Biochemist: Which surface of the target does this nanobody cover?

Structural biologist: The target is a DUF3168 domain-containing protein from Betaproteobacteria. The nanobody lies across several strands and neighbouring loops, where hydrophobic and acidic side chains mingle. Structures and outcomes here are all computed, with each substitution's effect inferred from the predicted interface rather than measured.

Biochemist: Here are the sequences, each numbered consecutively rather than by an antibody scheme.

Target: MTIGTTVTTALAAVLANSWAVELPPEPTFPAIVFEIDSTPESDWVLGGGYTQHVITVVTFAYTKTELSTYKAAIQTAMEAITGFITEEESGDASFEELPGVYAYFQNFRIRTTT

Starting nanobody: QVQLQESGGGLVQAGGSLRLSCAASGTISPGYRMGWYRQAPGKERELVASISYYGSTRYADSVKGRFTISRDNAKNTVYLQMNSLKPEDTAVYYCAVGYFFSFDSPGLVDYWGQGTQVTVSS

A model of the two together, with the target as the first chain:
């Protein structure tokens, strides 16, 4: 099972309208979009069997109350993934092409064996 | 507001190398990718390379193995090292900044540089 499949499954359980990498044409909201940055560990200590992943999750919603609900659910879902290390940066995002929509990004660090 | 300042373009012989730089003003959100597009005369603007805040890179097939993108987050600067240049690489190169979910669609890129000309003579 790949990290991509694991993250897709976890986020779809929070909100079915979740997408890898890009939003679809004419997206509907609320929505989640995510990207995974994977780096094999520098491994002079660990022997090369691990990969670090940073998952960037962006949530879009029409209200801040709704956004707050998804932020909390996403954090819980990501923390339950085997290999979860920490949440890193998070904050408000703005995307001028979608006026009237609030956005928030969350970054999660997860380590896998392979 | 983010402003992009490009440098490093010029004229070079085929087989040569150039290094492009793009410095961004202000703070770049960790959700942004930075990268380069290019546009040859009579052609549409095409993605060349991009890099995430965390260092994950993507390249167009036509430049893989010859171009290397890198990023210095402390300086808000992205670099494109272009080796083994070909006449087909001749274009105006544009620095681009946008969120990962919109970066591959040029109409949705948040910020563009003014462009720097790269000309590769045979």
């Amino acid at each position: 099972m790949t990290i991509g499949t694991t993250v897709t499954t976890a986020l779809a359980a929070v909100l079915a309208n979740s997408w890898a990498v890009e939003l679809p044409p004419e997206p509907t909201f609320p929505a989640i979009v995510f990207e995974i940055d994977s780096t094999p560990e520098s491994d002079w200590v660990l022997g090369g069997g691990y990969t670090q992943h940073v998952i960037t999750v962006v949530t879009f919603a029409y209200t801040k109350t709704e956004l707050s609900t998804y932020k909390a659910a996403i954090q819980t879902a990501m923390e339950a993934i085997t290999g979860f290390i920490t949440e890193e940066e998070s904050g408000d995002a703005s995307f001028e092409e979608l006026p009237g929509v609030y956005a928030y990004f969350q970054n999660f660090r997860i380590r896998t064996t392979t | 507001q983010v402003q992009l300042q490009e440098s490093g373009g010029g004229l070079v012989q085929a087989g040569g190398s150039l290094r492009l730089s793009c410095a961004a003003s202000g703070t770049i959100s960790p959700g942004y990718r930075m990268g380069w597009y290019r546009q040859a005369p009579g052609k549409e603007r095409e993605l060349v390379a991009s890099i995430s805040y965390y260092g994950s890179t993507r390249y167009a097939d036509s430049v893989k193995g010859r171009f290397t993108i890198s990023r210095d987050n402390a300086k808000n600067t992205v670099y494109l090292q272009m080796n083994s240049l070909k006449p087909e690489d001749t274009a105006v190169y544009y620095c681009a900044v946008g969120y990962f979910f919109s970066f591959d669609s040029p109409g949705l890129v948040d910020y563009w540089g003014q462009g720097t000309q790269v000309t590769v003579s045979s």

What do Ser102Phe and Asp104Ala do in the binder's CDR3?

Structural biologist: The variant is predicted to bind better and becomes the parent sequence. Ser102 lay against target Phe95; the new ring reaches target Glu97 and Leu98, while binder Phe101 gains target Leu23. Ala104 removes a negative charge beside target Glu22. Added burial and reduced repulsion could both contribute.

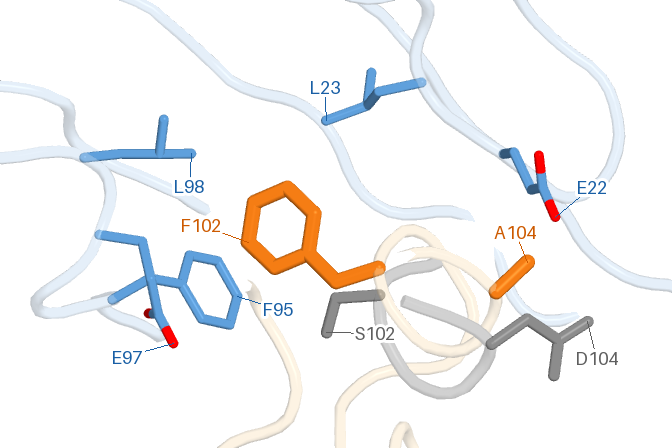
Ser102Phe and Asp104Ala near target Glu22, Glu97 and Leu98, with old side chains gray, new ones orange and target residues blue. Dashes in these pictures mark polar contacts in a single prediction; a bond that most other predictions lack is treated as absent in the text.

Biochemist: What about Tyr54Gln in CDR2 with Asp110Asn in CDR3?

Structural biologist: Predicted affinity is lower. Gln54 keeps the tyrosine's neighbours, target Asp37 and Val54, but offers less surface. Asn110 removes a like charge near target Glu97, yet binder Phe102 loses contact with that glutamate. Neither substitution can be blamed individually.

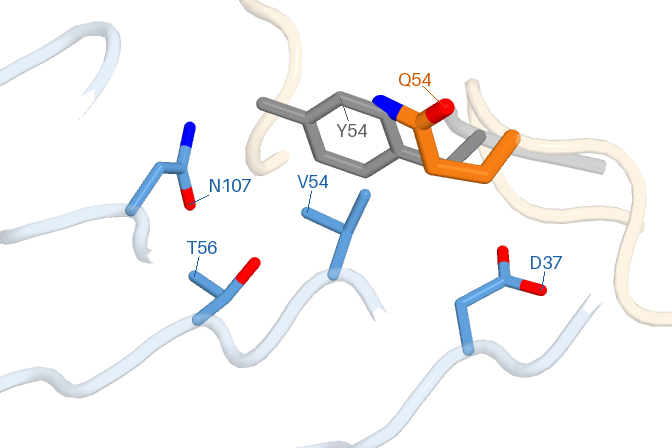
Tyr54Gln beside target Asp37 and Val54.

Biochemist: And Phe100Met, Phe101Val and Phe102Gln together in CDR3?

Structural biologist: This is predicted to be severely damaging, and no reliable complex emerges. In the parent sequence, Phe100 covers target Val21, Val33 and Val58, Phe101 meets Leu23, Phe60 and Phe95, and Phe102 reaches Leu98. Removing these rings probably dismantles the hydrophobic core of the interface.

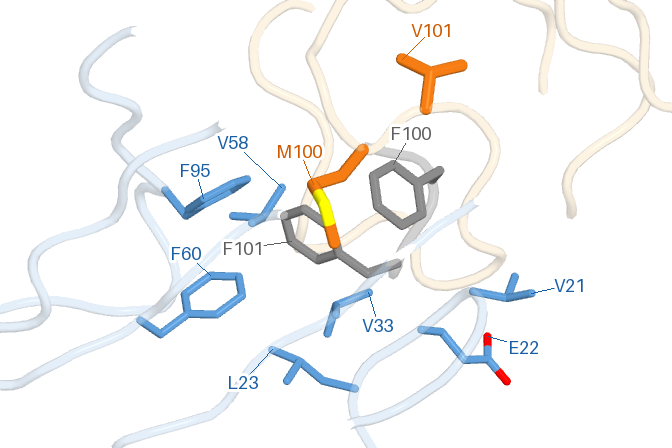
Phe100Met and Phe101Val among target Val21, Val33, Val58 and Phe60.

Biochemist: How does Phe100Ile fare with Ala104His?

Structural biologist: It is predicted to bind far worse, with no dependable placement. Branched isoleucine may not reproduce the ring's broad coverage of the target strands, although histidine also adds bulk where alanine only grazed target Glu22.

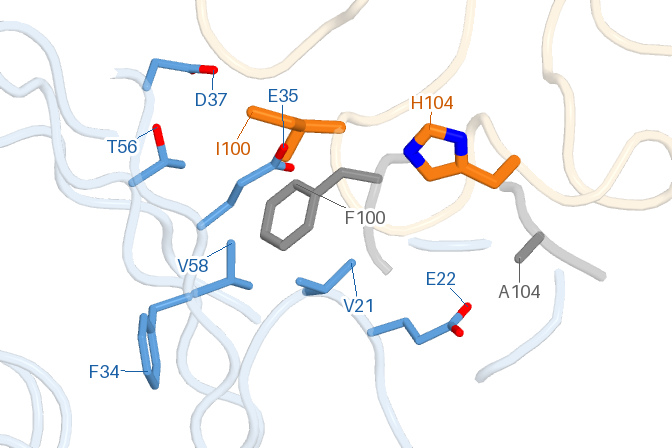
Phe100Ile and Ala104His near target Glu22, Phe34 and Val58.

Biochemist: Take Pro30Thr in CDR1, with Tyr54Ile and Ser56His in CDR2.

Structural biologist: Predicted affinity falls sharply, and the binder's position becomes uncertain. Pro30 had little contact, but Tyr54 and Ser56 both rested on target Asp37, with a backbone hydrogen bond from Ser56. Disturbing that arrangement is one possible cause.

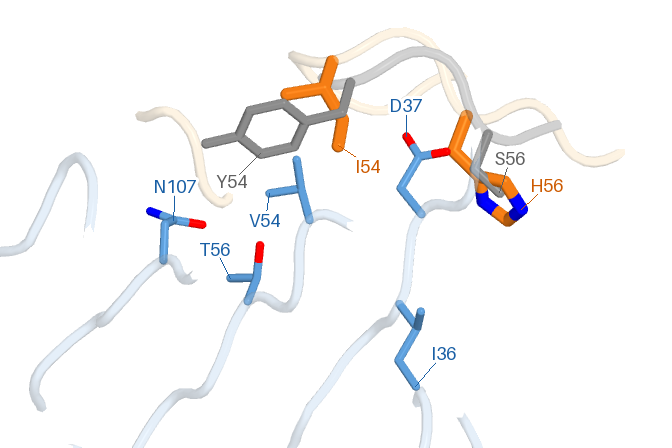
Tyr54Ile and Ser56His around target Asp37 and Val54.

Biochemist: What happens with Tyr54Arg alone?

Structural biologist: It is predicted to be tolerated, with no clear gain, so the parent sequence stays. Arginine lies against target Asp37 and Val54 as tyrosine did, suggesting its long side chain can stand in for the ring. Elsewhere, binder Ala104 settles against target Glu22, and Phe100 leaves target Thr56.

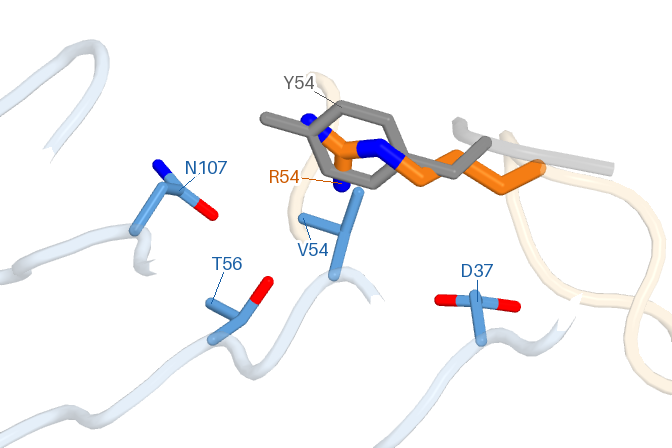
Tyr54Arg next to target Asp37 and Val54.

Biochemist: And Ser52Lys in CDR2 with Asp110Tyr?

Structural biologist: The pair is predicted to be very damaging, leaving no trustworthy pose. It replaces the serine that hydrogen-bonds to target Asp37 and introduces a ring near target Glu97. Either could be responsible, but evidently a more positive binder does not automatically suit this acidic surface.

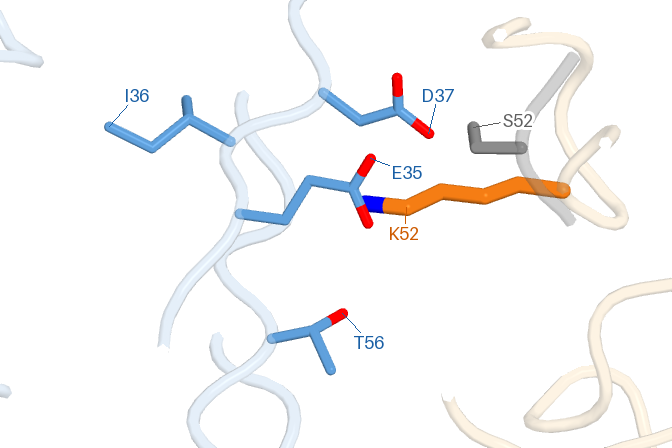
Ser52Lys near target Glu35 and Asp37.

Biochemist: What does Leu108Glu do in CDR3?

Structural biologist: The variant is predicted to bind worse. Leucine rested against target Glu97, whereas glutamate brings a like charge close to it. Repulsion, perhaps with lost packing, is the likely explanation.

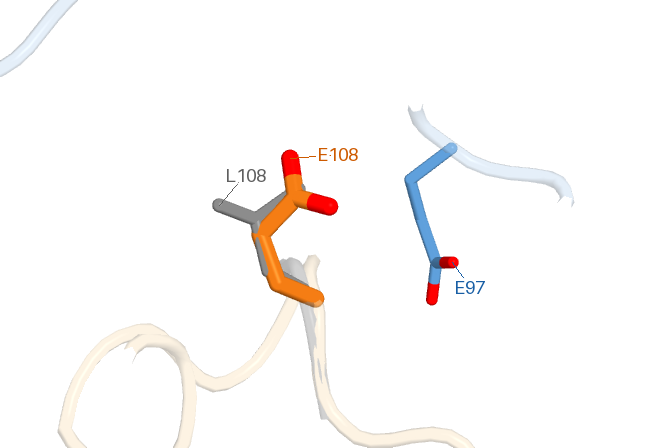
Leu108Glu beside target Glu97.

Biochemist: Suppose Arg33Asn in CDR1 accompanies Tyr54Arg.

Structural biologist: Predicted affinity is much lower, with no convincing complex. Since Tyr54Arg alone is tolerated, this points to Arg33Asn. Short, neutral asparagine cannot replace the arginine's salt bridge to target Glu35.

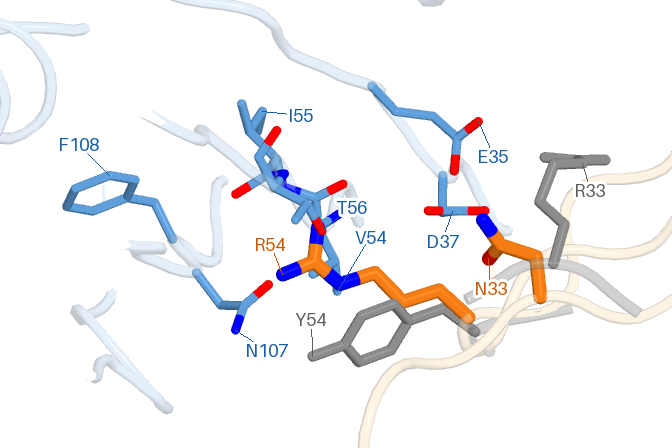
Arg33Asn and Tyr54Arg laid onto the earlier design's pose, near target Glu35, Asp37 and Val54.

Biochemist: How about Gly31Leu in CDR1?

Structural biologist: That is predicted to be advantageous and is carried forward. Glycine made no consistent contact, while leucine reaches target Val58, Phe95 and Phe105. It appears to extend the hydrophobic core by covering nonpolar surface that glycine could not.

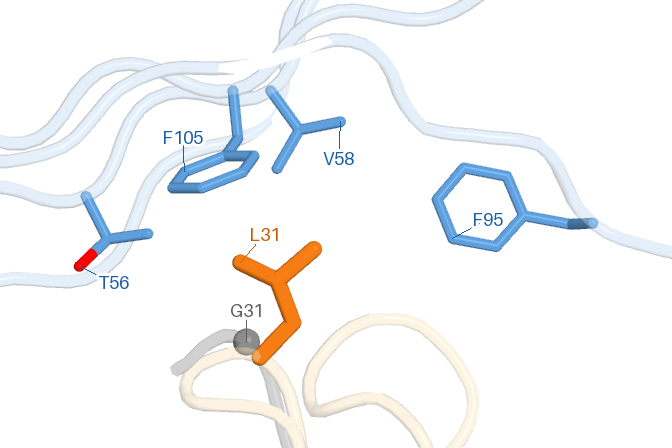
Gly31Leu among target Val58, Phe95 and Phe105.

Biochemist: What of Ser52Arg and Arg58Asp in CDR2, plus Tyr99Gln in CDR3?

Structural biologist: Predicted affinity is essentially unchanged, and they are not kept. Arg52 trades serine's hydrogen bond to target Asp37 for packing there and a salt bridge to target Glu35. Asp58 gives up arginine's contact with target Val21, while Gln99 still touches target Phe95. Gains and losses may cancel.

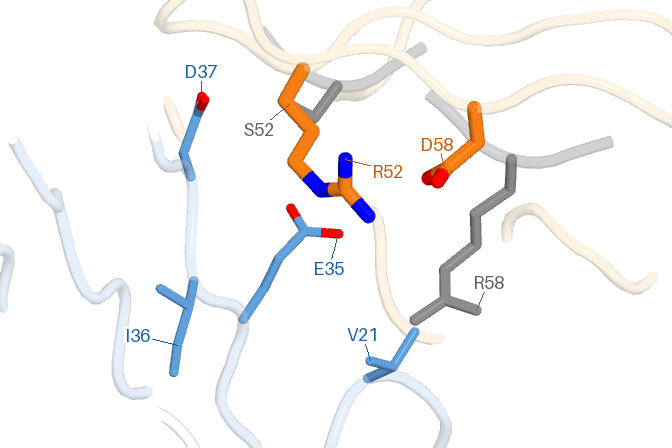
Ser52Arg and Arg58Asp near target Val21, Glu35 and Asp37.

Biochemist: And Pro30Tyr with Ser56Tyr?

Structural biologist: This variant is predicted to bind worse. Tyr30 makes fuller contact than proline, meeting target Glu89 and Phe105. Tyr56 stays against target Asp37 but lacks the backbone hydrogen bond that Ser56 made, a loss that may outweigh the added packing.

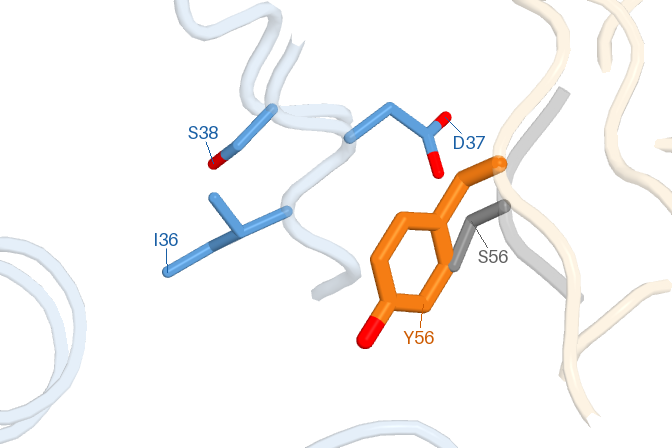
Ser56Tyr beside target Ile36 and Asp37.

Biochemist: What about Tyr53Arg and Tyr54Arg in CDR2, with Asp110Asn?

Structural biologist: Predicted affinity is higher, and all three enter the parent sequence. Tyr53 had no stable partner, whereas Arg53 forms a salt bridge with target Glu89. Arg54 exchanges tyrosine's hydrogen bond to target Asn107 for a salt bridge with Glu88, despite the nearby target Arg109. Asn110 hydrogen-bonds to target Glu97 in place of a like-charge encounter. Better charge matching probably explains the gain, but it belongs to the combination, since Tyr54Arg alone was neutral earlier.

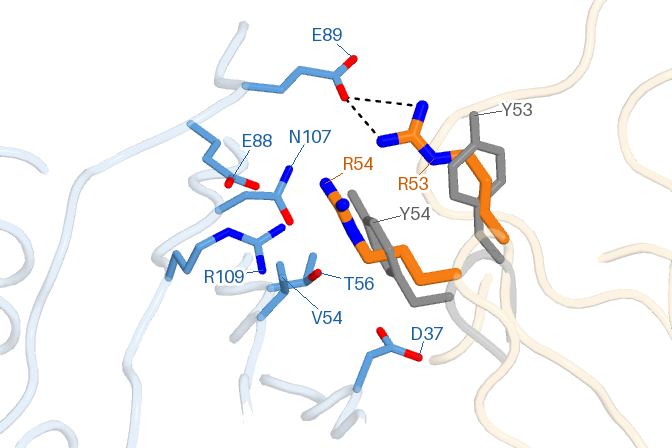
Tyr53Arg and Tyr54Arg near target Glu88, Glu89 and Arg109.

Biochemist: How do Leu31Gly, Arg54Tyr and Tyr99Phe compare?

Structural biologist: Together they are predicted to be strongly damaging. Gly31 abandons target Val58, Phe95 and Phe105, and Tyr54 regains target Asn107 but forfeits the bridge to Glu88. Phe99 keeps target Phe95 and adds Ala93, apparently without compensating. The result fits the earlier benefit of Leu31.

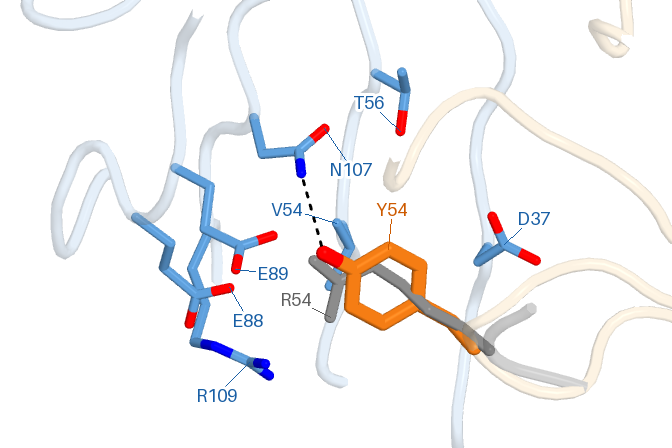
Arg54Tyr near target Glu88 and Asn107.

Biochemist: And Arg33Gly with Arg53Ile?

Structural biologist: The variant is predicted to bind much worse. Neither replacement holds a contact, so their bridges to target Glu35 and Glu89 disappear. Binder Arg54 switches from Glu88 to Glu89, and Ser52 and Ser56 lose their hydrogen bonds to target Asp37. The two arginines may therefore help keep CDR2 aligned.

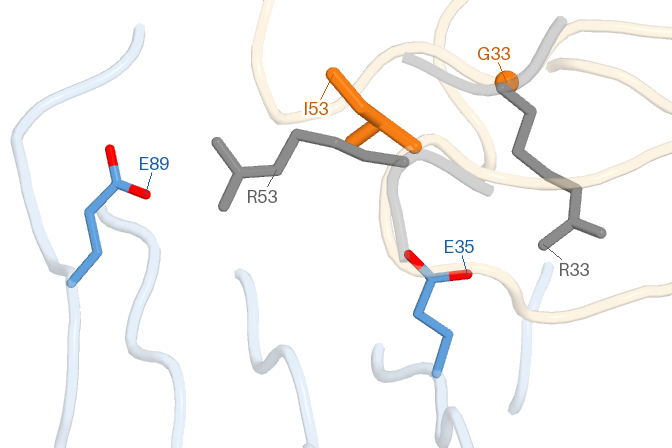
Arg33Gly and Arg53Ile near target Glu35 and Glu89.

Biochemist: What do Pro30Phe, Tyr99Asn and Ala104Tyr give?

Structural biologist: They are predicted to be tolerated, leaving the parent sequence in place. Phe30 touches target Phe105 as proline did, Asn99 adds a hydrogen bond to target Glu97, and Tyr104 extends to target Val21. However, binder Leu31 loses Phe105, and Arg54 takes over target Glu89 from Arg53. Contacts seem to be redistributed without net benefit.

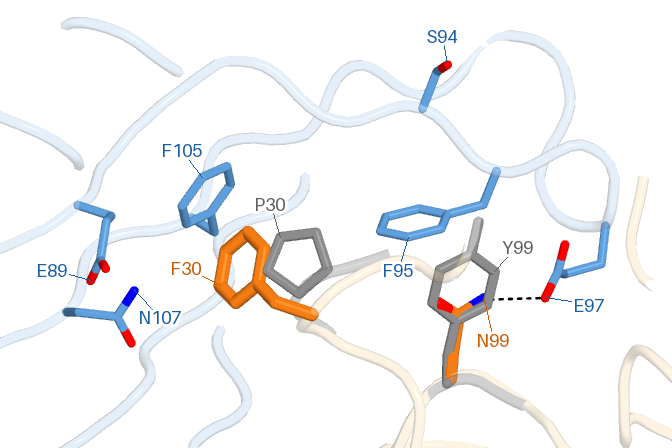
Pro30Phe and Tyr99Asn near target Phe95, Glu97 and Phe105.

Biochemist: What about Leu31Ile with Ser52Tyr?

Structural biologist: Predicted affinity drops steeply. Ile31 retains target Phe105 but loses Val58 and Phe95. Tyr52 hydrogen-bonds to target Thr56 instead of Asp37, and binder Phe102 slips from target Glu97 and Leu98 to Phe95. Either the altered branching or the bulky ring could be shifting the binder.

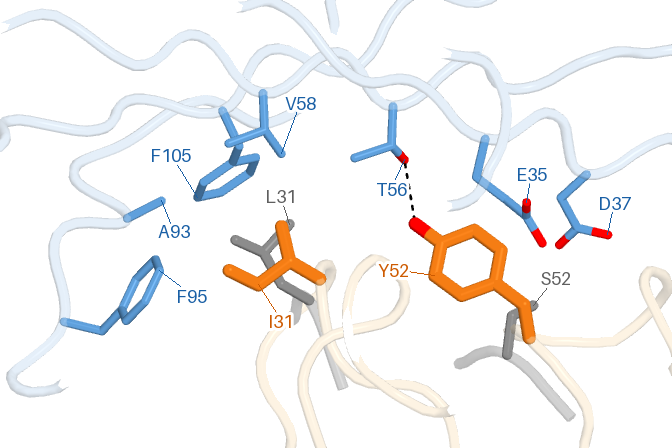
Leu31Ile and Ser52Tyr near target Asp37, Thr56, Val58 and Phe105.

Biochemist: And Arg33Tyr, Ser56Pro and Phe102Leu?

Structural biologist: These are predicted to be highly damaging, and the complex cannot be modelled with confidence. Tyrosine cannot form the salt bridge to target Glu35, proline has no backbone NH to offer target Asp37, and leucine replaces the ring against target Leu23, Glu97 and Leu98. Their individual shares are unresolved.

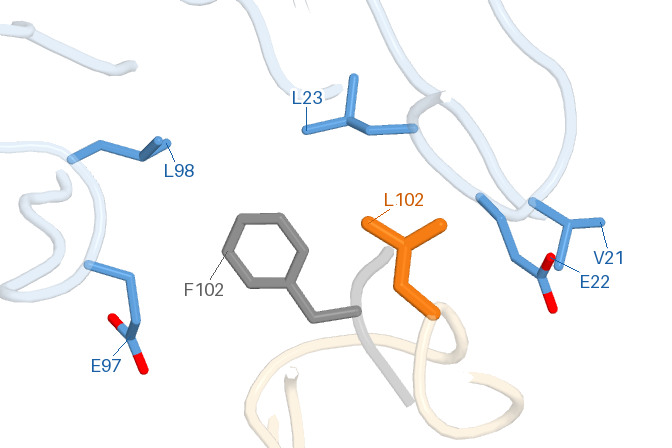
Phe102Leu laid onto the earlier design's pose, near target Leu23, Glu97 and Leu98.

Biochemist: Which design comes out best overall?

Structural biologist: The one carrying Gly31Leu, Tyr53Arg, Tyr54Arg, Ser102Phe, Asp104Ala and Asp110Asn. It is predicted to bind far better than the starting nanobody, with a confidently modelled interface.

Final nanobody: QVQLQESGGGLVQAGGSLRLSCAASGTISPLYRMGWYRQAPGKERELVASISRRGSTRYADSVKGRFTISRDNAKNTVYLQMNSLKPEDTAVYYCAVGYFFFFASPGLVNYWGQGTQVTVSS

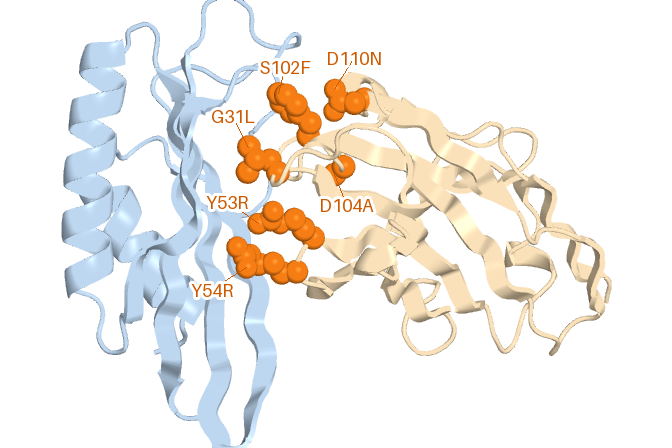
The whole final complex, with the target pale blue, the binder pale orange and side chains that differ from the start as orange spheres.

Biochemist: So what does this target want from a binder?

Structural biologist: The predictions favor a hydrophobic core bordered by partners for the target's acids. Binder Phe100, Phe101 and Phe102 cover the patch that includes target Leu23, Val33, Phe60 and Leu98, and Leu31 extends that coverage across Val58, Phe95 and Phe105. Arginines at binder positions 33, 53 and 54 pair with target Glu35, Glu89 and Glu88, respectively, while serines at 52 and 56 hydrogen-bond to Asp37. Binder positions 30, 99 and 104 appear more permissive.

The predictions favor neutral residues over acids at binder positions 104, 108 and 110, near target Glu22 and Glu97. They argue against removing the CDR3 phenylalanines, Leu31 or Arg33, and against rings at 52 or 56, although most of that evidence comes from combined substitutions.